The target was the addiction module toxin RelE from Pasteurellaceae.

Target sequence: MYQVYSANKYIQEFIDKKVSDSDYQRLMDVLEFMPNTRPFWGVTRFKYIFLNGIFLLYEIDETNKLVVILGVKFNNERKTFNFTRTPTQIKTIQKWINS

Starting nanobody, numbered sequentially along the chain: QVQLQESGGGLVQAGGSLRLSCAASERARTLPGHGWFRQGPGKEREFAAAISRVGGSTYYADSVKGRFTISRDNDKNTVYLQMNSLKPDDTAVYYCAAGFGPDRDYLLNADDYDYWGQGTQVTVSS

Folding the sequences together gives this model.
Amino acid sequence: MYQVYSANKYIQEFIDKKVSDSDYQRLMDVLEFMPNTRPFWGVTRFKYIFLNGIFLLYEIDETNKLVVILGVKFNNERKTFNFTRTPTQIKTIQKWINS
Amino acid sequence: QVQLQESGGGLVQAGGSLRLSCAASERARTLPGHGWFRQGPGKEREFAAAISRVGGSTYYADSVKGRFTISRDNDKNTVYLQMNSLKPDDTAVYYCAAGFGPDRDYLLNADDYDYWGQGTQVTVSS
């Protein structure tokens, strides 16, 4: 079972305010128990879920059994991600994105 | 909704012990950092203790080191503050907080916490 964390407050606020209880549970079921079963987002190291109009981007830290939610949005804005991050998480994510 | 609720406060004699609990709502379990802050009569809110879920590191204010212990029960989504050897100066409203600070510099600063409980009163009598 993986521990699932939001990368920043803006991701958490979206999840808290825009994601229904049923969609939240379905997303968490995948992220906590089956995160490795999802496809990679293009040629990146990040994985994604598409569920009921929600696009969720995440990464897996297998060493620590962590799943970090990197971005979340409604899918009608197909290519838009709001990557708003804490300073320390920005450094970590930027290394992953740029590597 | 992210919600944090403190409990376990009360009146205790100097030298005594209390354990504070911070129960977090289901949506709050994705928050990686938790802290306890306190505000005594006529004082500003100050840091007491923090725990990072990533790596499990704990941090304490110098005034409480060796007397207070912060811990987390992942199954109950609850953070605890065990307070031993209580002194009258420990009298305060204790606030649970949660945020995204991954290390000491962020976890010590109240401004880096985004969610707060309502507070629980701890009174230590002489």

All structures and outcomes below were computed, and none was confirmed by experiment.

## Candidate 1: T30N/S57N/P102I

In the binder's CDR1, Thr30 packed against target Val4, Tyr5 and Met28 and hydrogen-bonded to Ser6 and Gln12. Ser57 (CDR2) and Pro102 (CDR3) had no lasting contacts. Predicted binding strength for T30N/S57N/P102I was higher than for the starting design, making it the running best.

Asn30 kept the backbone bond to target Ser6 and traded the other contacts for hydrogen bonds to Tyr24 and the Val4 backbone. Ile102 reached target Trp96, while Asn57 stayed free. The new bonds or the hydrophobic packing could explain the gain.

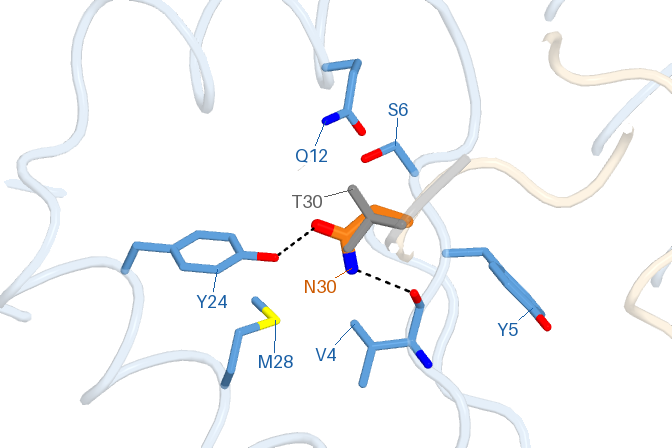
T30N, with the old side chain gray, the new one orange, and target residues including Val4, Ser6 and Tyr24 blue. Dashes in these pictures mark polar contacts in a single prediction; the discussion ignores those that don't recur across predictions.

## Candidate 2: R29W/P32Y/Y106W

In CDR1, Arg29 formed a salt bridge with target Glu32 and touched Tyr24 and Met28, while Pro32 rested on target Tyr5. Tyr106 (CDR3) had no regular partner. For the binder carrying R29W/P32Y/Y106W, predicted association was strongly disfavored relative to the running best.

No reliable binding arrangement emerged. Tryptophan could not replace the salt bridge, and exchanging a rigid proline for a bulky tyrosine may have reshaped CDR1.

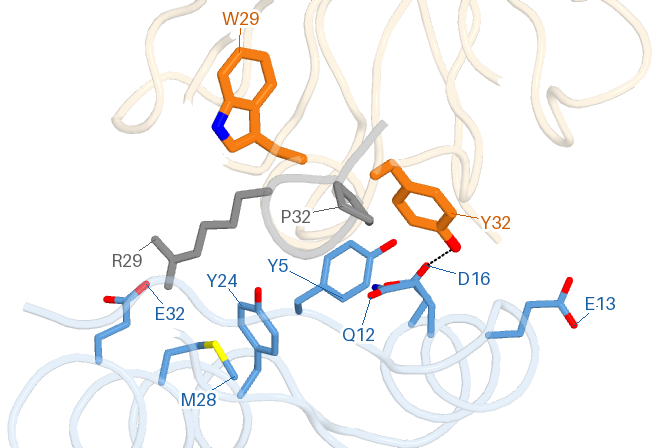
R29W and P32Y, with target residues including Tyr5, Tyr24, Met28 and Glu32.

## Candidate 3: E26S/R27T/D103L

In CDR1, Glu26 grazed target Tyr24. Arg27 packed on that ring, paired with target Asp21, and hydrogen-bonded to Gln12 and the backbones of Ile15, Val19 and Ser20. Asp103 (CDR3) formed a salt bridge with target Lys95. The E26S/R27T/D103L mutant looked like a large step backward in the predictions.

Its position on the target became uncertain. Two salt bridges had been removed, and threonine was probably too short to reach arginine's backbone partners.

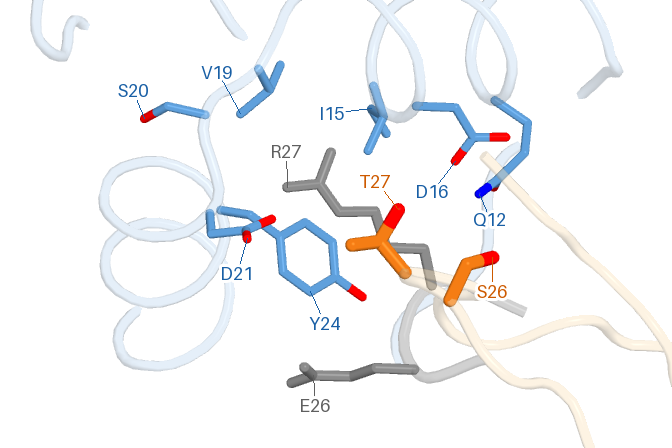
R27T and E26S laid onto the earlier design's pose, with target residues including Ile15, Val19, Asp21 and Tyr24.

## Candidate 4: S52N/Y106R/A110P

Ser52 (CDR2), Tyr106 and Ala110 (both CDR3) had no consistent contact with the target. With S52N/Y106R/A110P in place, the binder was predicted to outperform the running best, and replaced it.

The new residues made no steady contacts either, so the gain had no direct explanation at the interface. Proline may have stiffened CDR3.

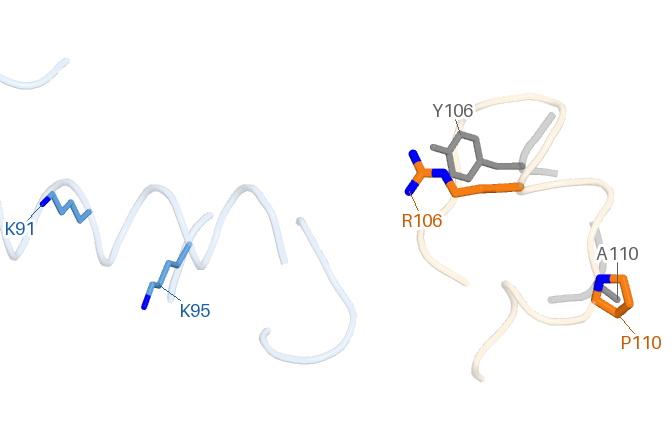
Y106R and A110P, with target Lys91 and Lys95.

## Candidate 5: E26F/R27F

Both CDR1 residues lay against target Tyr24, and Arg27 also held its backbone partners and target Asp21. Predicted affinity with E26F/R27F worsened sharply.

The complex could not be modelled with confidence. Phenylalanine can stack on tyrosine, but its side chain has neither charge nor hydrogen-bond donors, which this polar site probably required.

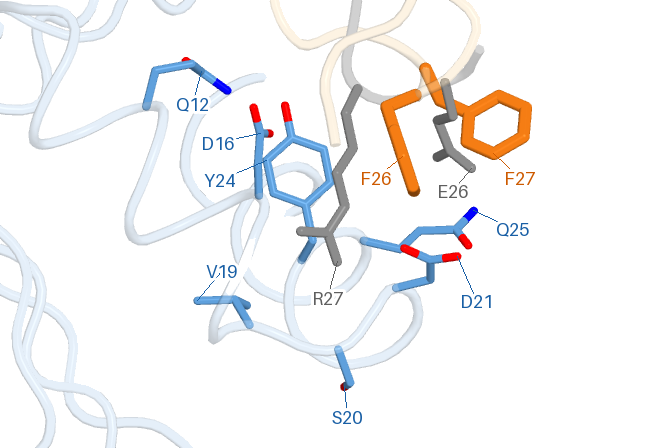
R27F and E26F, with target residues including Asp16, Asp21 and Tyr24.

## Candidate 6: R29L/F100R/D114P

Arg29 (CDR1) paired with target Glu32. In CDR3, Phe100 packed against target Ser6, Asn8, Lys9 and Gln12, and Asp114 touched Lys9. Computed binding strength for R29L/F100R/D114P was far lower than for the running best.

No dependable pose was found. Besides losing a salt bridge, the binder had gained a positive charge and lost a negative one near target Lys9, a plausible source of repulsion.

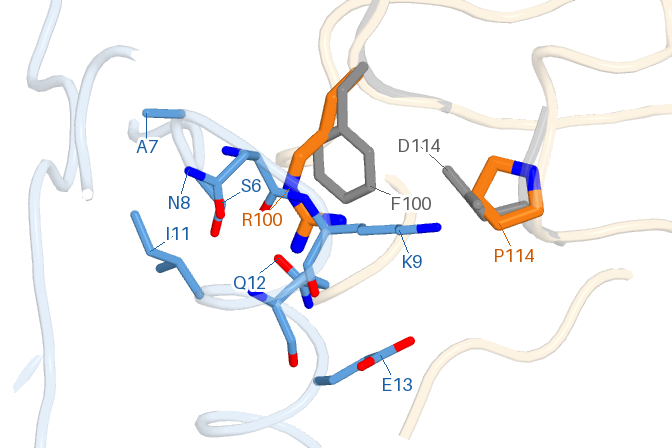
F100R and D114P laid onto the earlier design's pose, with target residues including Ser6, Asn8, Lys9 and Gln12.

## Candidate 7: P32Y/F100A

Pro32 (CDR1) contacted target Tyr5, and Phe100 (CDR3) covered the adjoining stretch from Ser6 to Gln12. For the binder carrying P32Y/F100A, modelled association was heavily disfavored relative to the running best.

Its placement was unresolved. Alanine would leave most of the ring's space empty, but P32Y had already appeared in a candidate that fared badly, so either substitution could have been responsible.

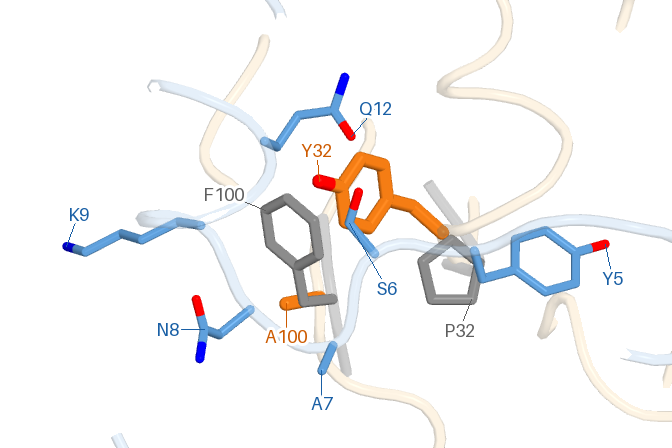
F100A and P32Y laid onto the earlier design's pose, with target residues including Tyr5, Ser6, Lys9 and Gln12.

## Candidate 8: R29M/F100T/D114Q

Binder Arg29 supplied the salt bridge to target Glu32, while Phe100 and Asp114 met at target Lys9. The R29M/F100T/D114Q mutant looked like a major setback in the modelling.

It yielded no trustworthy complex. These substitutions introduced no positive charge, so repulsion from target Lys9 could not account for both this result and candidate 6. Losing the original packing and charge pairing fitted both.

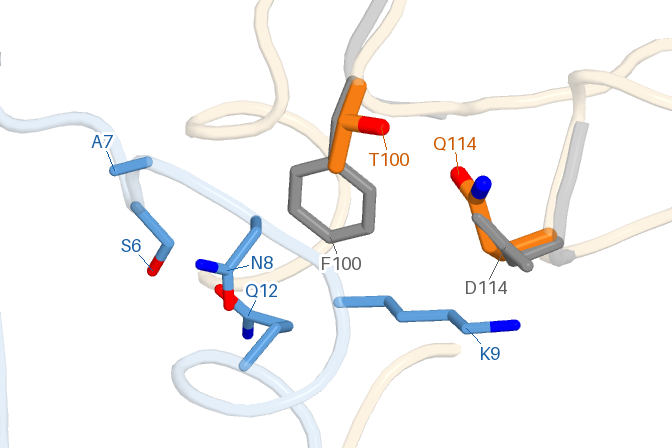
F100T and D114Q laid onto the earlier design's pose, with target residues including Asn8, Lys9 and Gln12.

## Candidate 9: N30V/L31F/D114L

In CDR1, Asn30 hydrogen-bonded to target Val4, Ser6 and Tyr24, and Leu31 leaned on target Gln12. Asp114 (CDR3) touched target Lys9. With N30V/L31F/D114L in place, the binder was predicted to underperform the running best by a wide margin.

The binding geometry was left in doubt. Valine resembles the original threonine in shape but lacks its hydroxyl, hinting that position 30 needed a polar group. Crowding by Phe31 or loss of the Asp114 charge could also have contributed.

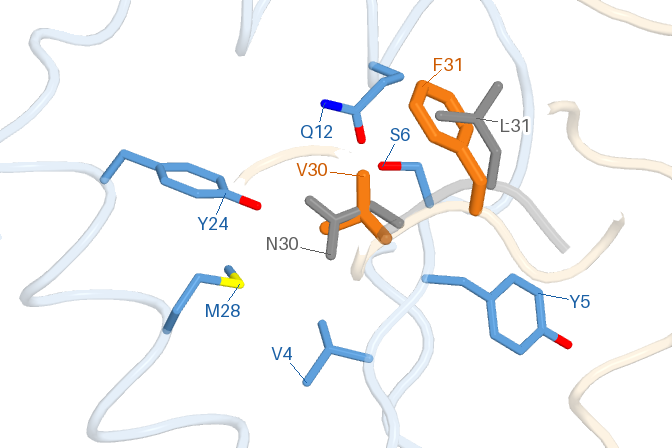
N30V and L31F, with target residues including Val4, Ser6, Gln12 and Tyr24.

## Candidate 10: R53M/Y115K

Arg53 (CDR2) packed on target Tyr5, and Tyr115 (CDR3) hydrogen-bonded to target Asp16. Expected affinity with R53M/Y115K worsened, and the running best stood.

Met53 kept the packing and added a backbone hydrogen bond to target Tyr5. Lys115 found no steady partner, and binder Val2 and Asp114 lost their contacts with target Gln12 and Lys9. This pointed toward Y115K as the cost, although it was not tested alone.

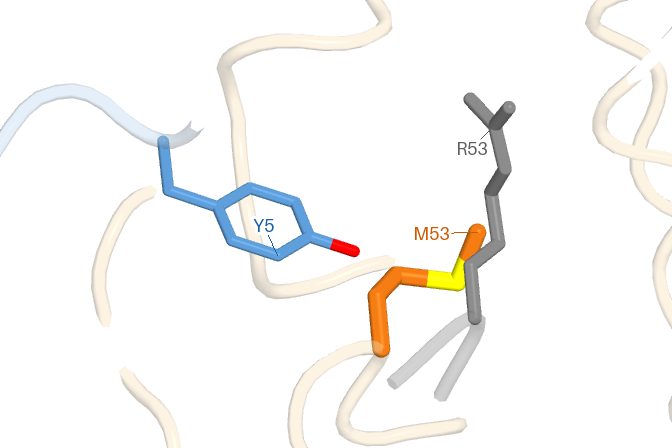
R53M, with target Tyr5.

## Candidate 11: R27L/R29K/F100L

In CDR1, Arg27 and Arg29 paired with target Asp21 and Glu32, respectively, while Phe100 (CDR3) lay against the target's Ser6 to Gln12 stretch. Predicted binding strength for R27L/R29K/F100L was much lower than for the running best.

No convincing complex formed in the model. Lysine preserved the charge at position 29 and leucine the hydrophobicity at 100, but Leu27 could reproduce none of arginine's side-chain hydrogen bonds, making it a likely contributor.

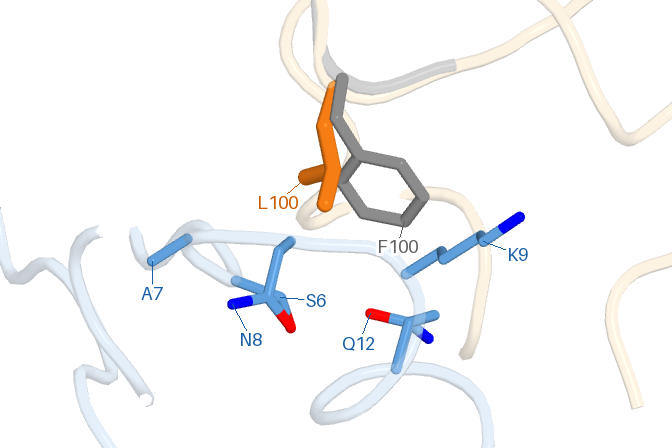
F100L laid onto the earlier design's pose, with target residues including Ser6, Asn8, Lys9 and Gln12.

## Candidate 12: R27H/N30M/P32K

Within CDR1, Arg27 engaged the target around Asp21, Asn30 bonded to Val4, Ser6 and Tyr24, and Pro32 touched Tyr5. For the binder carrying R27H/N30M/P32K, computed association was strongly disfavored relative to the running best.

The pose could not be pinned down. Histidine is shorter than arginine and mostly neutral, methionine lacks asparagine's amide, and lysine is more flexible than proline, so the loop probably lost several supports at once.

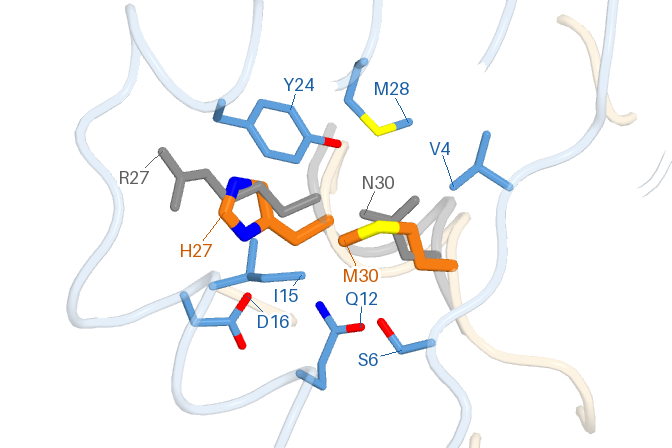
N30M and R27H, with target residues including Val4, Ser6, Ile15 and Tyr24.

## Candidate 13: G101P/L108Y

Gly101 and Leu108, both in CDR3, had no persistent target contacts. The G101P/L108Y mutant looked like an improvement in the predictions and became the running best.

Neither new residue engaged the target steadily. Elsewhere, binder Asn52 and Asn57 gained hydrogen bonds to the backbones of target Trp96 and Ser99, Phe100 reached target Ala7, and Val2 left target Gln12. Replacing flexible glycine with proline may have settled the loops into a better fit, though Tyr108 could share the credit.

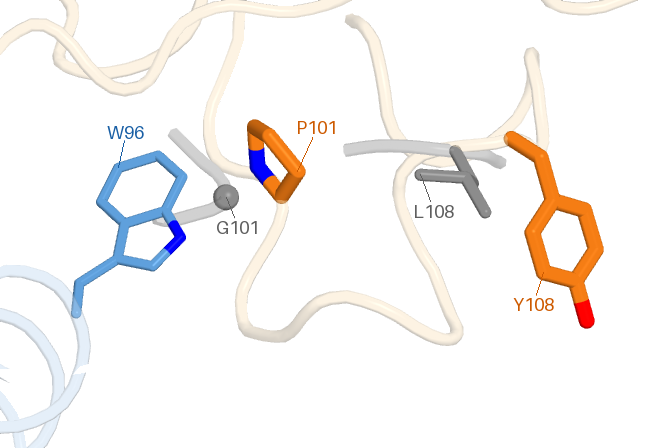
G101P and L108Y, with the old binder laid onto the new pose beside target Trp96.

## Candidate 14: G33A/H34A/R53L

Gly33 and His34 (CDR1) had no stable target partners, while Arg53 (CDR2) packed on target Tyr5 and bonded to it through the backbone. With G33A/H34A/R53L in place, the binder was predicted to outperform the running best and was carried forward.

Leu53 retained only the backbone bond, Ala33 brushed target Trp96, and Ala34 made no contact. Binder Asn52 gained another hydrogen bond to Trp96, Pro32 exchanged packing on that residue for a backbone bond, and Asn57 settled against target Ser99. The benefit may have come from this closer fit around the target's C-terminus.

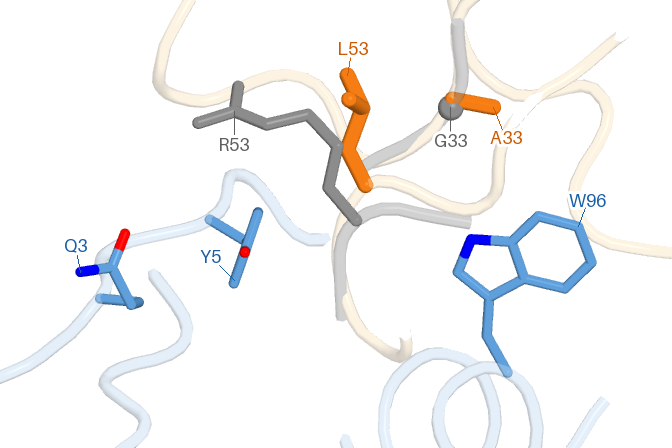
R53L and G33A, with target Gln3, Tyr5 and Trp96.

## Candidate 15: N30T/I102G/D112S

Asn30 (CDR1) bonded to target Val4, Ser6 and Tyr24. In CDR3, Ile102 packed on target Thr92 and Trp96, and Asp112 had no lasting partner. Modelled affinity with N30T/I102G/D112S worsened, leaving the running best unchanged.

Thr30 recovered its original contacts, Gly102 only skimmed the target, and Ser112 stayed free. Binder Pro32 and Pro101 moved against target Trp96, but Val54 lost it and Glu26 left target Tyr24. The result suggested that Asn30, Ile102 or both had been useful, without separating them.

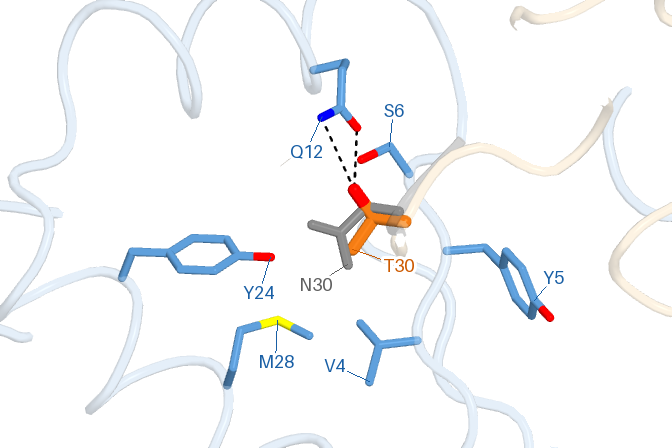
N30T, with target residues including Val4, Tyr5, Ser6, Gln12 and Met28.

## Candidate 16: R27G/N30R/L53Q

In CDR1, Arg27 bonded to target Asp21 and the backbones of Ile15, Asp16, Val19 and Ser20, while Asn30 held Val4, Ser6 and Tyr24. Leu53 (CDR2) made a backbone bond to target Tyr5. Predicted binding strength for R27G/N30R/L53Q fell far below that of the running best.

No credible pose remained. Glycine removed the side chain behind most of Arg27's bonds, and arginine was probably too long for the space at position 30.

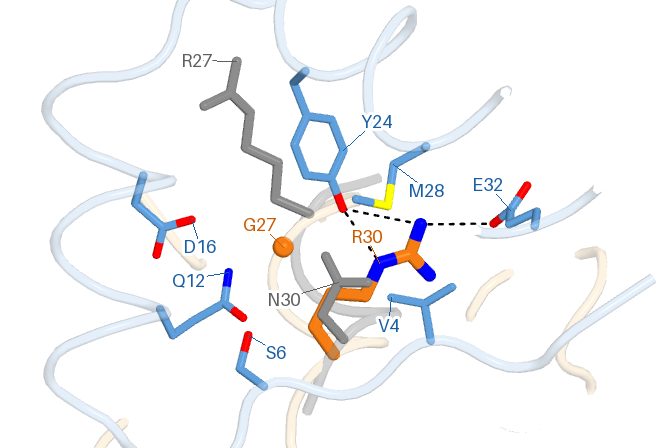
N30R and R27G, with target residues including Val4, Ser6, Asp16 and Tyr24.

## Candidate 17: A33D/F100L/D114E

Ala33 (CDR1) lightly touched target Trp96. In CDR3, Phe100 packed along target Ser6 through Lys9 and on Gln12, and Asp114 contacted Lys9. For the binder carrying A33D/F100L/D114E, predicted association was heavily disfavored relative to the running best.

The model gave no secure placement. Leucine may have been a poor stand-in for the flat ring, or aspartate may have been costly beside target Trp96. Glu114 kept the charge but lengthened the side chain.

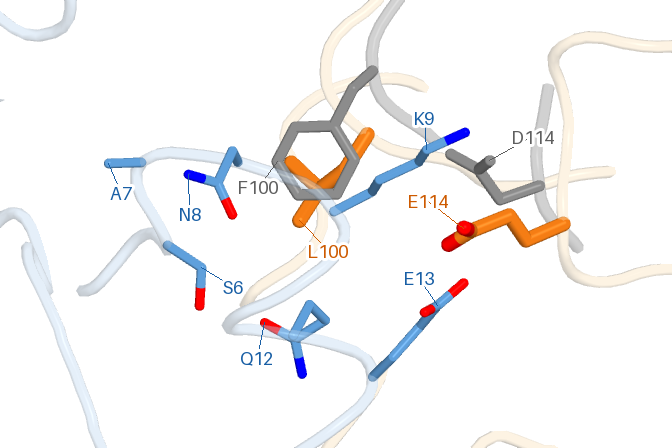
F100L and D114E, with target residues including Ser6, Ala7, Lys9 and Gln12.

## The overall best

Candidate 14 was the best design, combining T30N/S57N/P102I, S52N/Y106R/A110P, G101P/L108Y and G33A/H34A/R53L. It was predicted to bind far better than the starting nanobody, with a confidently modelled interface.

Final sequence: QVQLQESGGGLVQAGGSLRLSCAASERARNLPAAGWFRQGPGKEREFAAAINLVGGNTYYADSVKGRFTISRDNDKNTVYLQMNSLKPDDTAVYYCAAGFPIDRDRLYNPDDYDYWGQGTQVTVSS

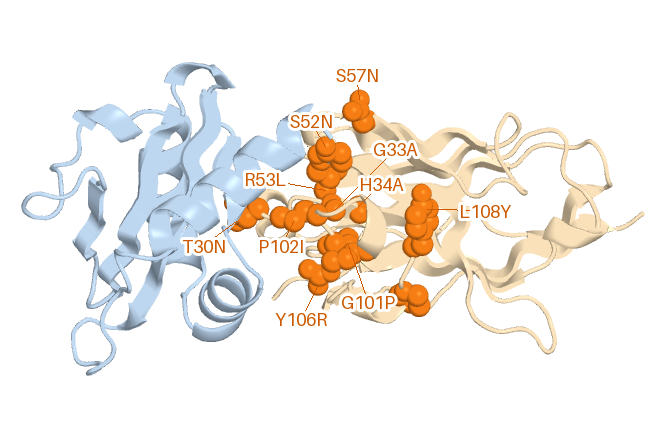
The final complex, with the target pale blue, the binder pale orange, and side chains that differ from the start as orange spheres.

## What the predictions favored

The predictions favored a binder that preserved its central contacts. In CDR1, these were a long, positive hydrogen-bond donor, Arg27, for target Asp21 and the nearby backbone; Arg29 for target Glu32; a small polar residue at 30, with asparagine in the best design; and proline at 32. In CDR3, they were aromatic Phe100 against the target's Ser6 to Gln12 stretch, Asp114 beside Lys9, and Tyr115 near Gln12 and Asp16.

Gains accompanied a growing second patch around target Trp96, with hydrophobic packing from binder Val54, Ile102 and Leu107, and hydrogen bonds from Asn52, Asn57 and Tyr59 to target Trp96 or Ser99. Prolines at 101 and 110 and alanines at 33 and 34 may have helped indirectly.

The changes to avoid were replacements of Arg27, Arg29, Pro32, Phe100 or Asp114, and nonpolar or long side chains at 30. Every candidate containing one fared far worse in the predictions, although substitutions always came in groups, so no single residue's contribution was established.